Biochemist: What surface of the target does the binder cover?

Structural biologist: A largely acidic patch of helices, loops and strand on a sequence from a bacterial galactosyldiacylglycerol synthase. The binder is an antibody Fv. All structures and outcomes here are calculated, so statements about binding are a model's predictions about the interface, not measurements.

Biochemist: The target sequence is: MEVRISDKATGASIGSVSREEFQFLVNQLEEESSTDADYFIDTATIDMLEDNGGSAMLVAILRAAVGESEGIDISWQQT

The starting design is: VH: EVQLLESGGGLVQPGGSLRLSCAASGLTFSFNGMTWVRQAPGKGLEWVSGINRSGSRTYYADSVKGRFTISRDNSKNTLYLQMNSLRAEDTAVYYCAKLKVYLGYIAYWGQGTLVTVSS VL: DIQMTQSPSSLSASVGDRVTITCRSSQGNRRRLAWYQQKPEKAPQSLIYAASKLASGVPSRFSGSGSGTDFTLTISNLQPEDFATYYCQQLYYLLVTFGGGTKVEIK

Predicted structure:
């Protein structure tokens, strides 16, 4: 039912989102990224997700995880 | 195959107006941010304006802010640039282009339409 | 505002040479740095994105590198069809900034 998202480099949990929220994320990134499975998230990507109708939960957990960095690679696990 | 085809360029007097159109095919237009880039004769590329996929967010270069308006009609797969109060320095080839915002670059370019602002 | 400085503004080289073009970004971000080729009287074409990834169909003699504020485009084994002007560019969401361009002339 939920998808746990983690920082790929550290393994730290970023948070959990619904399956629908995660599918929205994948659809946004795969539309912009053909067969590349590398999900790099930075502030510009988050701004795009928010303007495209990303949920408040999804946007908030990604913004907190990126913080002041240039961006992070994410991984996920269905729970 | 992705195609972007600009139209609406031409000769106009200073202070005049033109509306550029860009017809898109071979992509799902409503999934893409779009941009206008211009190039004056013998000069480099200059960004003009950008719009997100829904049209809810727009940005402009300082040189055109207040005079140009970017818009889109997703039901017609068309991008627009309304150019008012035109000046000689707006003379350029205007390119319509598709943004890959996540990947960080302009993926597809149109062939361009020439705008000449001259007495 | 992002400022992009590209050098040299022009260069001449022979077929087979290795050419290097540099781009400095005041707010460098390698994931947002791209390179374009423009041939005379043609629209620009994508070459490199994310500083080092080749766009579809681009020959492997093109390569990009760099980090922080300094980025390079390298053309190995320069070919006659590589006569063109090259631009670096940075994209933040919908905001685009171009470098001034580098004209590569083939002797």
């Amino acid at each position: 039912m939920e998808v746990r998202i983690s920082d790929k480099a550290t393994g730290a949990s970023i948070g959990s989102v619904s399956r629908e929220e995660f599918q929205f994320l994948v659809n946004q990134l795969e539309e912009e990224s053909s067969t590349d499975a590398d999900y790099f998230i930075d502030t510009a990507t988050i701004d795009m997700l928010e303007d495209n109708g990303g949920s408040a939960m999804l946007v908030a957990i990604l913004r907190a995880a990126v913080g002041e960095s240039e961006g992070i690679d994410i991984s996920w696990q269905q729970t | 195959e992705v195609q972007l085809l600009e139209s609406g360029g031409g000769l106009v007097q200073p202070g005049g107006s033109l509306r550029l159109s860009c017809a898109a095919s071979g992509l799902t237009f409503s999934f893409n941010g779009m941009t206008w880039v211009r190039q004056a004769p013998g000069k480099g590329l200059e960004w003009v304006s950008g719009i997100n996929r829904s049209g809810s967010r727009t940005y402009y270069a300082d040189s055109v802010k207040g005079r140009f308006t970017i818009s889109r009609d997703n039901s017609k797969n068309t991008l627009y640039l309304q150019m008012n109060s035109l000046r000689a320095e707006d003379t350029a080839v205007y390119y319509c282009a598709k943004l890959k915002v996540y990947l960080g670059y302009i993926a597809y370019w149109g062939q361009g339409t020439l705008v000449t602002v001259s007495s | 505002d992002i400022q992009m400085t590209q050098s040299p503004s022009s260069l001449s080289a022979s077929v087979g040479d290795r050419v290097t073009i540099t781009c400095r970004s005041s707010q460098g971000n390698r994931r947002r740095l791209a390179w374009y080729q423009q041939k005379p009287e043609k629209a620009p074409q994508s070459l490199i994105y994310a500083a080092s990834k080749l766009a579809s169909g681009v020959p492997s003699r093109f390569s990009g590198s760099g980090s922080g504020t300094d980025f390079t485009l390298t053309i190995s084994n320069l070919q006659p069809e590589d006569f063109a002007t090259y631009y670096c560019q940075q994209l933040y969401y919908l905001l685009v900034t171009f470098g001034g361009g580098t004209k590569v002339e083939i002797k």

Numbering runs sequentially along each chain, without an antibody scheme. What happens with tyrosine in place of light-chain Arg32 and arginine in place of light-chain Tyr93?

Structural biologist: That variant ranks far lower than the start. Arg32 forms a salt bridge with the target's Asp42 and a hydrogen bond to Thr45. Tyr93 lies against the target's Asp47, Met48 and Asp51, hydrogen-bonding to Asp51. The variant has no reliable placement, so its new contacts are unknown. The start remains the best design so far.

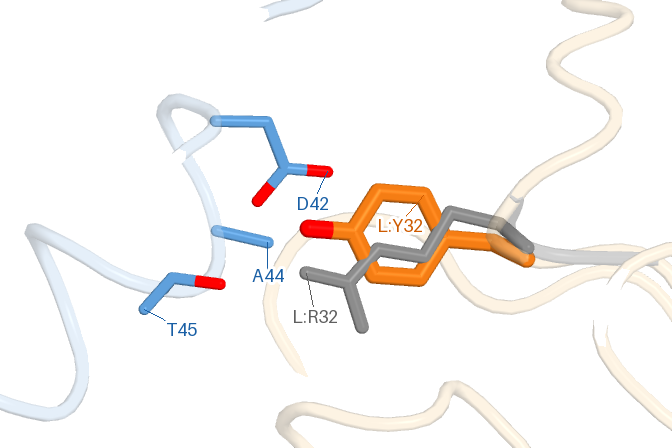
Tyrosine in place of light-chain Arg32, overlaid on the earlier pose near target Asp42, Ala44 and Thr45, with the old side chain gray, the new one orange and target residues blue. These views use one predicted model apiece and draw its polar contacts as dashes; the discussion ignores those that don't recur across predictions.

Biochemist: What about histidine in place of light-chain Arg31 and glutamine in place of light-chain Lys53?

Structural biologist: The pair is disfavored by the calculation and is dropped. Histidine still rests on the target's Phe40, as arginine does, but neutral glutamine loses the lysine's salt bridge to the target's Asp36. Heavy-chain contacts with the target's Glu31 and Glu32 also fade, so the cost may extend beyond that bridge.

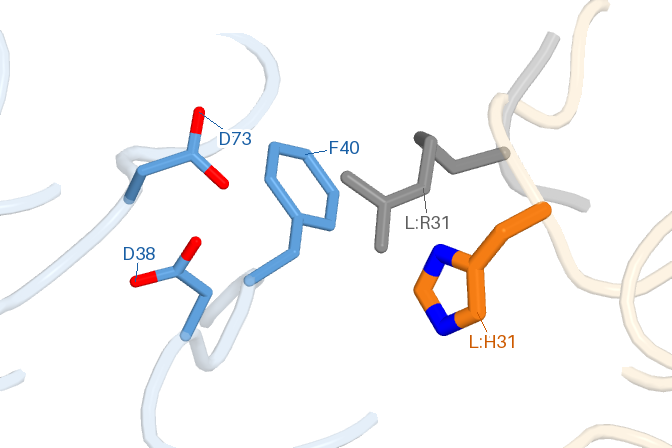
Histidine in place of light-chain Arg31, with target Asp38, Phe40 and Asp73.

Biochemist: And histidine in place of heavy-chain Arg53, with isoleucine in place of light-chain Arg31?

Structural biologist: They are predicted to weaken binding greatly. Locally, little looks amiss: histidine keeps the contact with the target's Asn52 and adds a hydrogen bond, while isoleucine still meets the target's Phe40. But the binder shifts, and heavy-chain contacts with the target's Glu31 and Glu32 go. Removing positive charges beside an acidic surface may contribute.

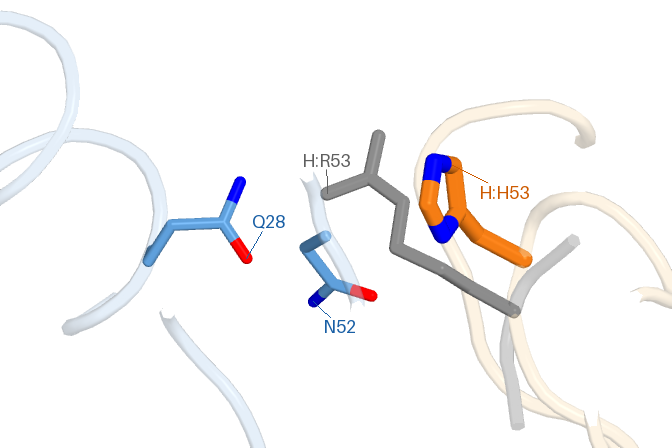
Histidine in place of heavy-chain Arg53, with target Gln28 and Asn52.

Biochemist: How about asparagine in place of heavy-chain Ser56 and glycine in place of heavy-chain Tyr102?

Structural biologist: That is far inferior by the score. Neither residue at 56 holds a contact. Tyr102, in CDR-H3, fits against the target's Leu29, Glu32, Ser33 and Thr45 and hydrogen-bonds to the backbone of Asp38 and Phe40. Glycine only grazes the target's Glu32, the binder moves, and neighboring heavy-chain Leu103 loses its hold. The missing tyrosine is the likelier cause, though it is not changed alone.

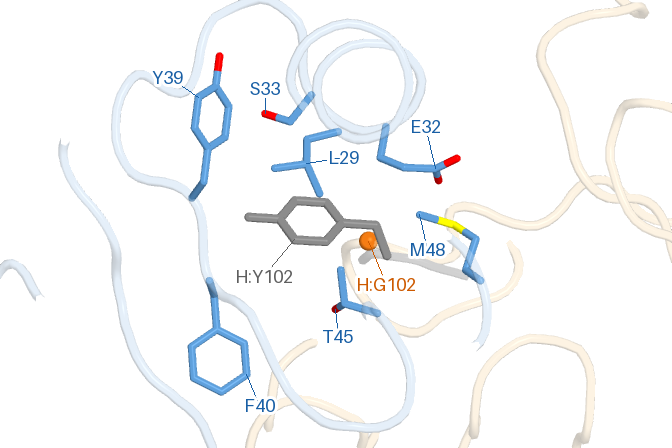
Glycine in place of heavy-chain Tyr102, with target Leu29, Glu32, Ser33, Tyr39, Phe40, Thr45 and Met48.

Biochemist: What comes of histidine in place of heavy-chain Leu103 and phenylalanine in place of light-chain Tyr92?

Structural biologist: The calculation strongly disfavors it. Leucine sits against the target's Glu32 and Ser33, whereas histidine just brushes Leu29 and Glu31, and nearby heavy-chain contacts lapse. Phenylalanine preserves the ring's packing on the target's Thr43 and Ala44 but, lacking a hydroxyl, loses the hydrogen bonds to Thr43 and Asp47. Either edit could be responsible.

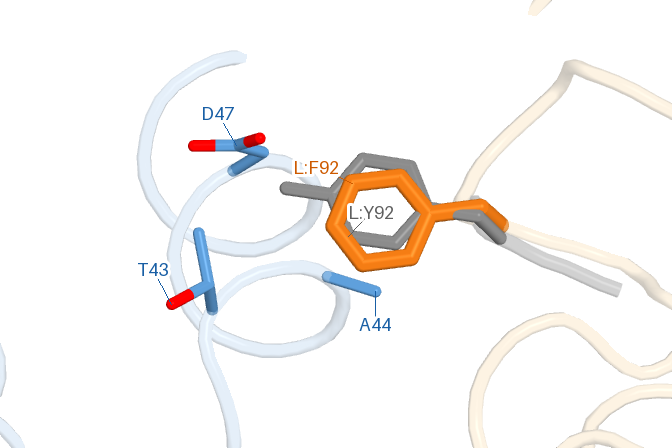
Phenylalanine in place of light-chain Tyr92, with target Thr43, Ala44 and Asp47.

Biochemist: And glycine in place of heavy-chain Arg57, with arginine in place of light-chain Tyr92?

Structural biologist: This ranks lower than the start. Glycine gives up the salt bridge to the target's Asp51, and arginine retains none of the tyrosine's contacts, despite the target's Asp47 nearby. Heavy-chain Leu103 gains a backbone hydrogen bond to the target's Glu32, apparently too little to compensate.

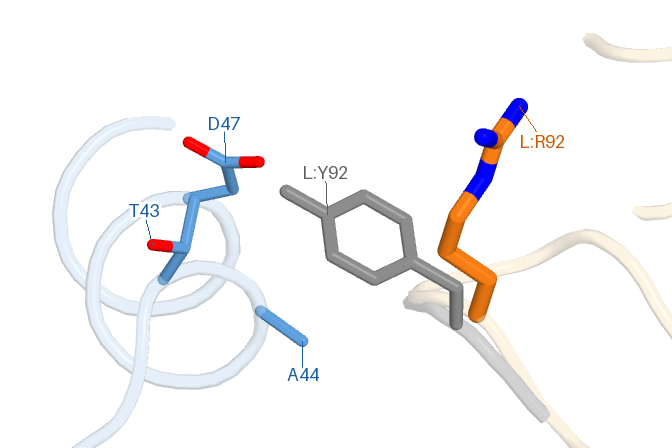
Arginine in place of light-chain Tyr92, with target Thr43, Ala44 and Asp47.

Biochemist: What about proline in place of light-chain Arg32 and phenylalanine in place of light-chain Tyr93?

Structural biologist: They are predicted to be very harmful. Proline has no hydrogen-bond donor and loses the target's Asp42 and Thr45. Phenylalanine still covers the target's Asp47, Met48 and Asp51, but without the hydrogen bond. The binder resettles, with heavy-chain Asn52 now bonding to the target's Asp51 while contacts along the target's Glu31 to Ser33 loop are lost.

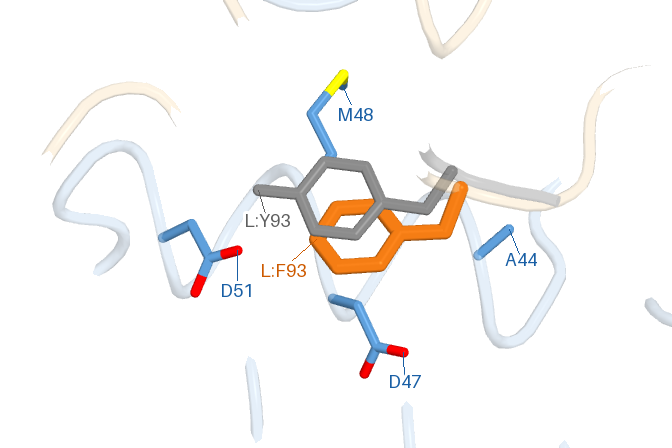
Phenylalanine in place of light-chain Tyr93, with target Ala44, Asp47, Met48 and Asp51.

Biochemist: How do phenylalanine in place of light-chain Asn29 and threonine in place of light-chain Arg32 fare?

Structural biologist: The variant is inferior by the score. Asn29 only skims the target's Asp42 and Glu70, and phenylalanine finds no lasting partner. Threonine is polar but perhaps too short to replace arginine's links to the target's Asp42 and Thr45.

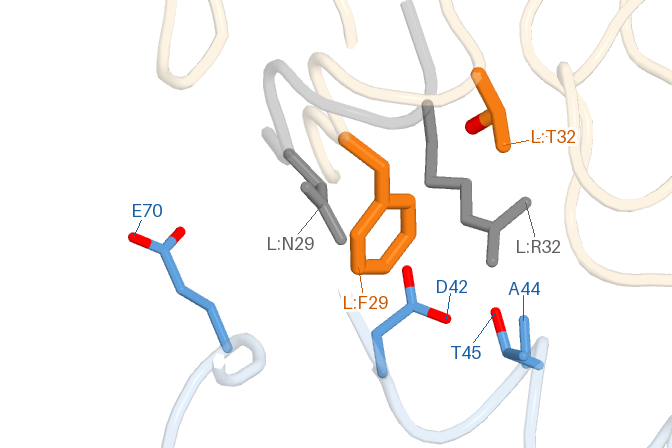
Threonine in place of light-chain Arg32 and phenylalanine in place of light-chain Asn29, with target Asp42, Ala44, Thr45 and Glu70.

Biochemist: And tyrosine in place of heavy-chain Arg57, with phenylalanine in place of light-chain Tyr92?

Structural biologist: Predicted binding weakens sharply. The new tyrosine leans on the target's Asp51 but cannot form a salt bridge. Phenylalanine again keeps the packing on the target's Thr43 and Ala44 without the hydrogen bonds, and the pose changes. This suggests that covering these acidic residues is no substitute for pairing with them.

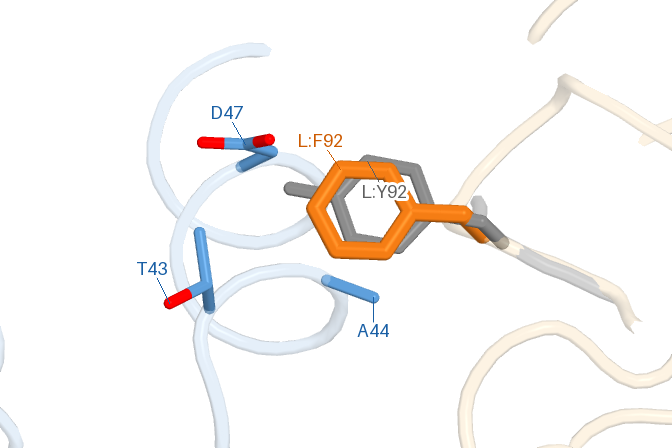
Phenylalanine in place of light-chain Tyr92, with target Thr43, Ala44 and Asp47.

Biochemist: What about serine in place of heavy-chain Ile106 and aspartate in place of light-chain Tyr92?

Structural biologist: That ranks much lower, so the start is still the best design so far. Position 106 has no stable target contact either way, though it could influence the shape of CDR-H3. Aspartate loses the tyrosine's hydrogen bonds and hardly reaches the target's Ala44. Its charge may also be repelled by the target's Asp47.

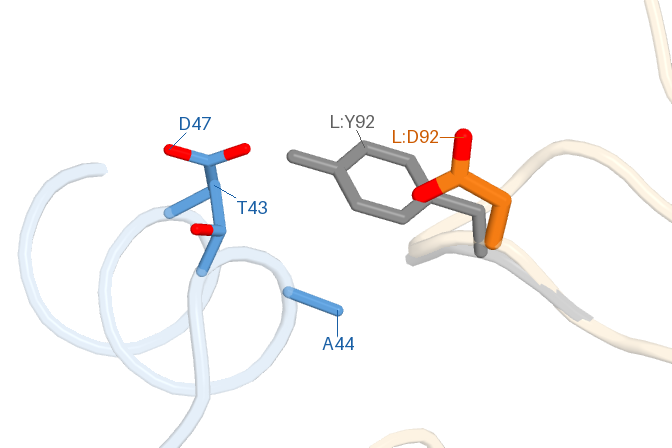
Aspartate in place of light-chain Tyr92, with target Thr43, Ala44 and Asp47.

Biochemist: And lysine in place of heavy-chain Arg53, with isoleucine in place of heavy-chain Val101?

Structural biologist: The calculation favors this variant, which becomes the best design so far. Lysine keeps the positive charge and the contact with the target's Asn52. Isoleucine, like valine, touches the target's Met48 and makes a backbone hydrogen bond to Glu32; its extra carbon may fit the methionine more snugly. Heavy-chain Arg57 adds packing on the target's Asp51, and heavy-chain Leu103 a backbone bond to the target's Glu32, while heavy-chain Tyr102 leaves the target's Ser33. The credit cannot be divided, and both edits carry forward.

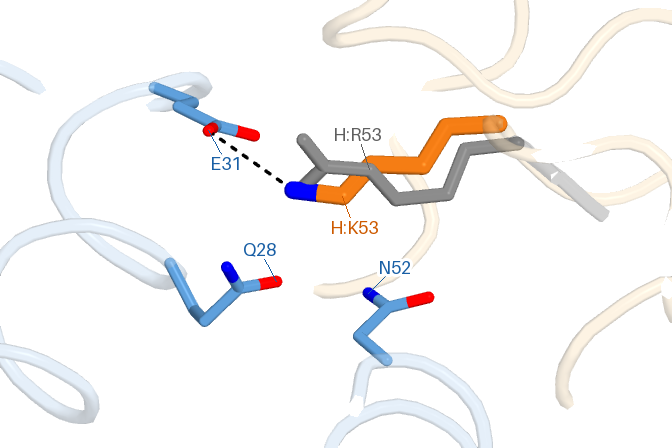
Lysine in place of heavy-chain Arg53, with target Gln28, Glu31 and Asn52.

Biochemist: On that design, what about serine in place of heavy-chain Leu103 and lysine in place of light-chain Tyr93?

Structural biologist: It is heavily disfavored by the calculation and is dropped. Serine still touches the target's Glu32 but loses the backbone bond and Ser33. Lysine keeps none of the tyrosine's contacts with the target's Asp47, Met48 and Asp51. The binder shifts, and regaining the bridge from light-chain Lys53 to the target's Asp36 does not rescue it.

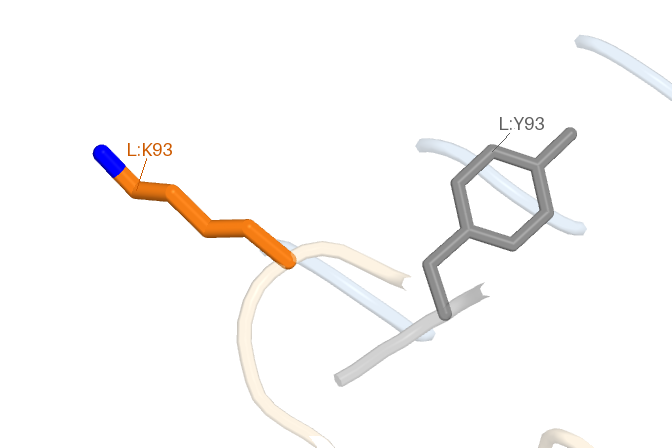
Lysine in place of light-chain Tyr93, with the old binder overlaid on the new pose and no target residue near enough to draw.

Biochemist: And leucine in place of light-chain Tyr92, with arginine in place of light-chain Tyr93?

Structural biologist: This is far inferior by the score to the best design so far. Both CDR-L3 tyrosines, which pack and hydrogen-bond along the target's helix from Thr43 to Asp51, are gone. The model finds no trustworthy pose, so the replacements' contacts cannot be described.

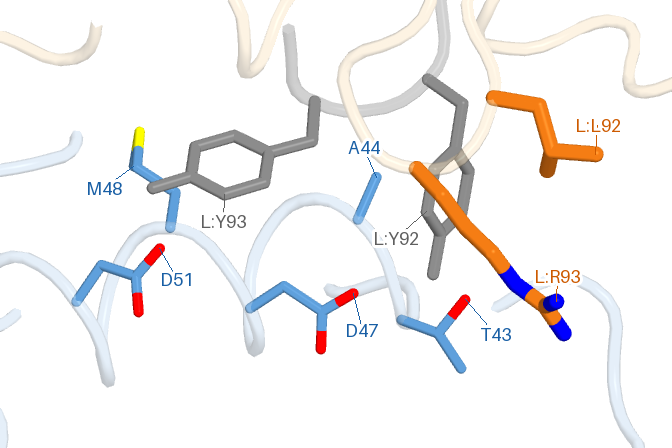
Arginine in place of light-chain Tyr93 and leucine in place of light-chain Tyr92, overlaid on the earlier pose near target Thr43, Ala44, Asp47, Met48 and Asp51.

Biochemist: What about aspartate in place of heavy-chain Phe31 and asparagine in place of light-chain Arg32?

Structural biologist: The pair is predicted to strengthen binding, and both edits join the best design so far. Aspartate gives up phenylalanine's contact with the target's Glu31, and some CDR-H3 contacts with the target's Glu32 go too. Asparagine loses the target's Thr45 but holds Asp42 through a hydrogen bond instead of a salt bridge. Meanwhile, light-chain Arg30 settles against the target's Phe40 and forms a salt bridge with Asp73. That new anchor may outweigh the losses, though neither edit is isolated.

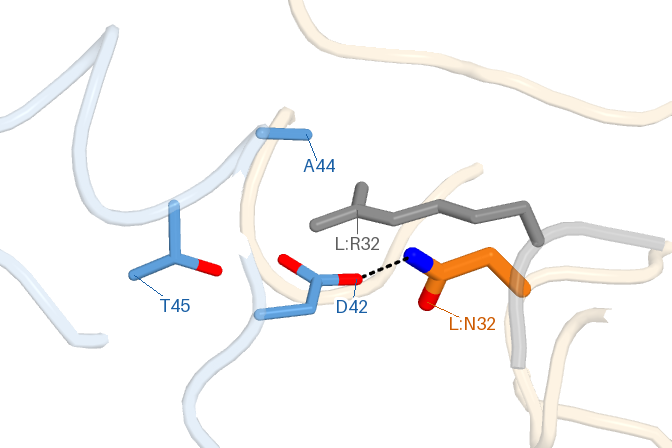
Asparagine in place of light-chain Arg32, with target Asp42, Ala44 and Thr45.

Biochemist: And leucine in place of heavy-chain Ile101, with asparagine in place of light-chain Tyr49?

Structural biologist: It ranks far lower and is not kept. Leucine still meets the target's Met48, and framework Tyr49 has only a glancing contact with the target's Glu32 to lose, so local contacts explain little. Elsewhere, light-chain Asn32 and Tyr92 lose their hydrogen bonds to the target's Asp42 and Thr43, respectively. Altered support for the loops is one possibility.

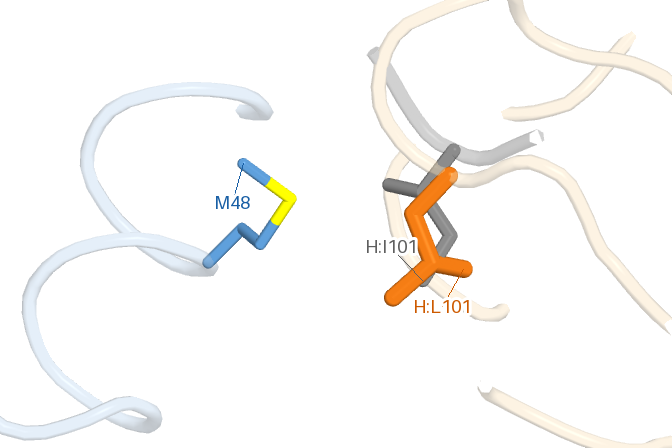
Leucine in place of heavy-chain Ile101, with target Met48.

Biochemist: Which design is best overall?

Structural biologist: The one with heavy-chain Asp31, Lys53 and Ile101 and light-chain Asn32. It ranks higher than the start, with a confidently predicted interface: VH: EVQLLESGGGLVQPGGSLRLSCAASGLTFSDNGMTWVRQAPGKGLEWVSGINKSGSRTYYADSVKGRFTISRDNSKNTLYLQMNSLRAEDTAVYYCAKLKIYLGYIAYWGQGTLVTVSS VL: DIQMTQSPSSLSASVGDRVTITCRSSQGNRRNLAWYQQKPEKAPQSLIYAASKLASGVPSRFSGSGSGTDFTLTISNLQPEDFATYYCQQLYYLLVTFGGGTKVEIK

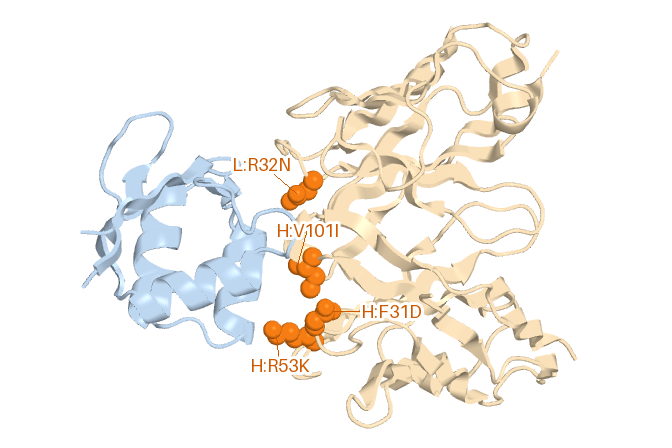
The whole final complex, with the target pale blue, the binder pale orange and side chains that differ from the start as orange spheres.

Biochemist: So what does this target want from a binder?

Structural biologist: The predictions favor tyrosines that both pack and hydrogen-bond: heavy-chain Tyr102 at the target's Leu29, Phe40 and Thr45, and light-chain Tyr92 and Tyr93 along the target's helix. In the heavy chain, they favor a beta-branched hydrophobic residue at 101 against the target's Met48, leucine at 103 beside the target's Glu32, and positive side chains at 53 and 57, by the target's Asn52 and Asp51. In the light chain, they favor arginines at 30 and 31 on the target's Phe40, with the former reaching the target's Asp73, and a donor at 32 that reaches the target's Asp42, charged or not.

Every variant tested a pair of edits, so individual preferences are inferences. Still, the predictions argue against removing those tyrosines or their hydroxyls, trading their rings for charges merely because the target is acidic, or assuming that a residue with little target contact is free to change.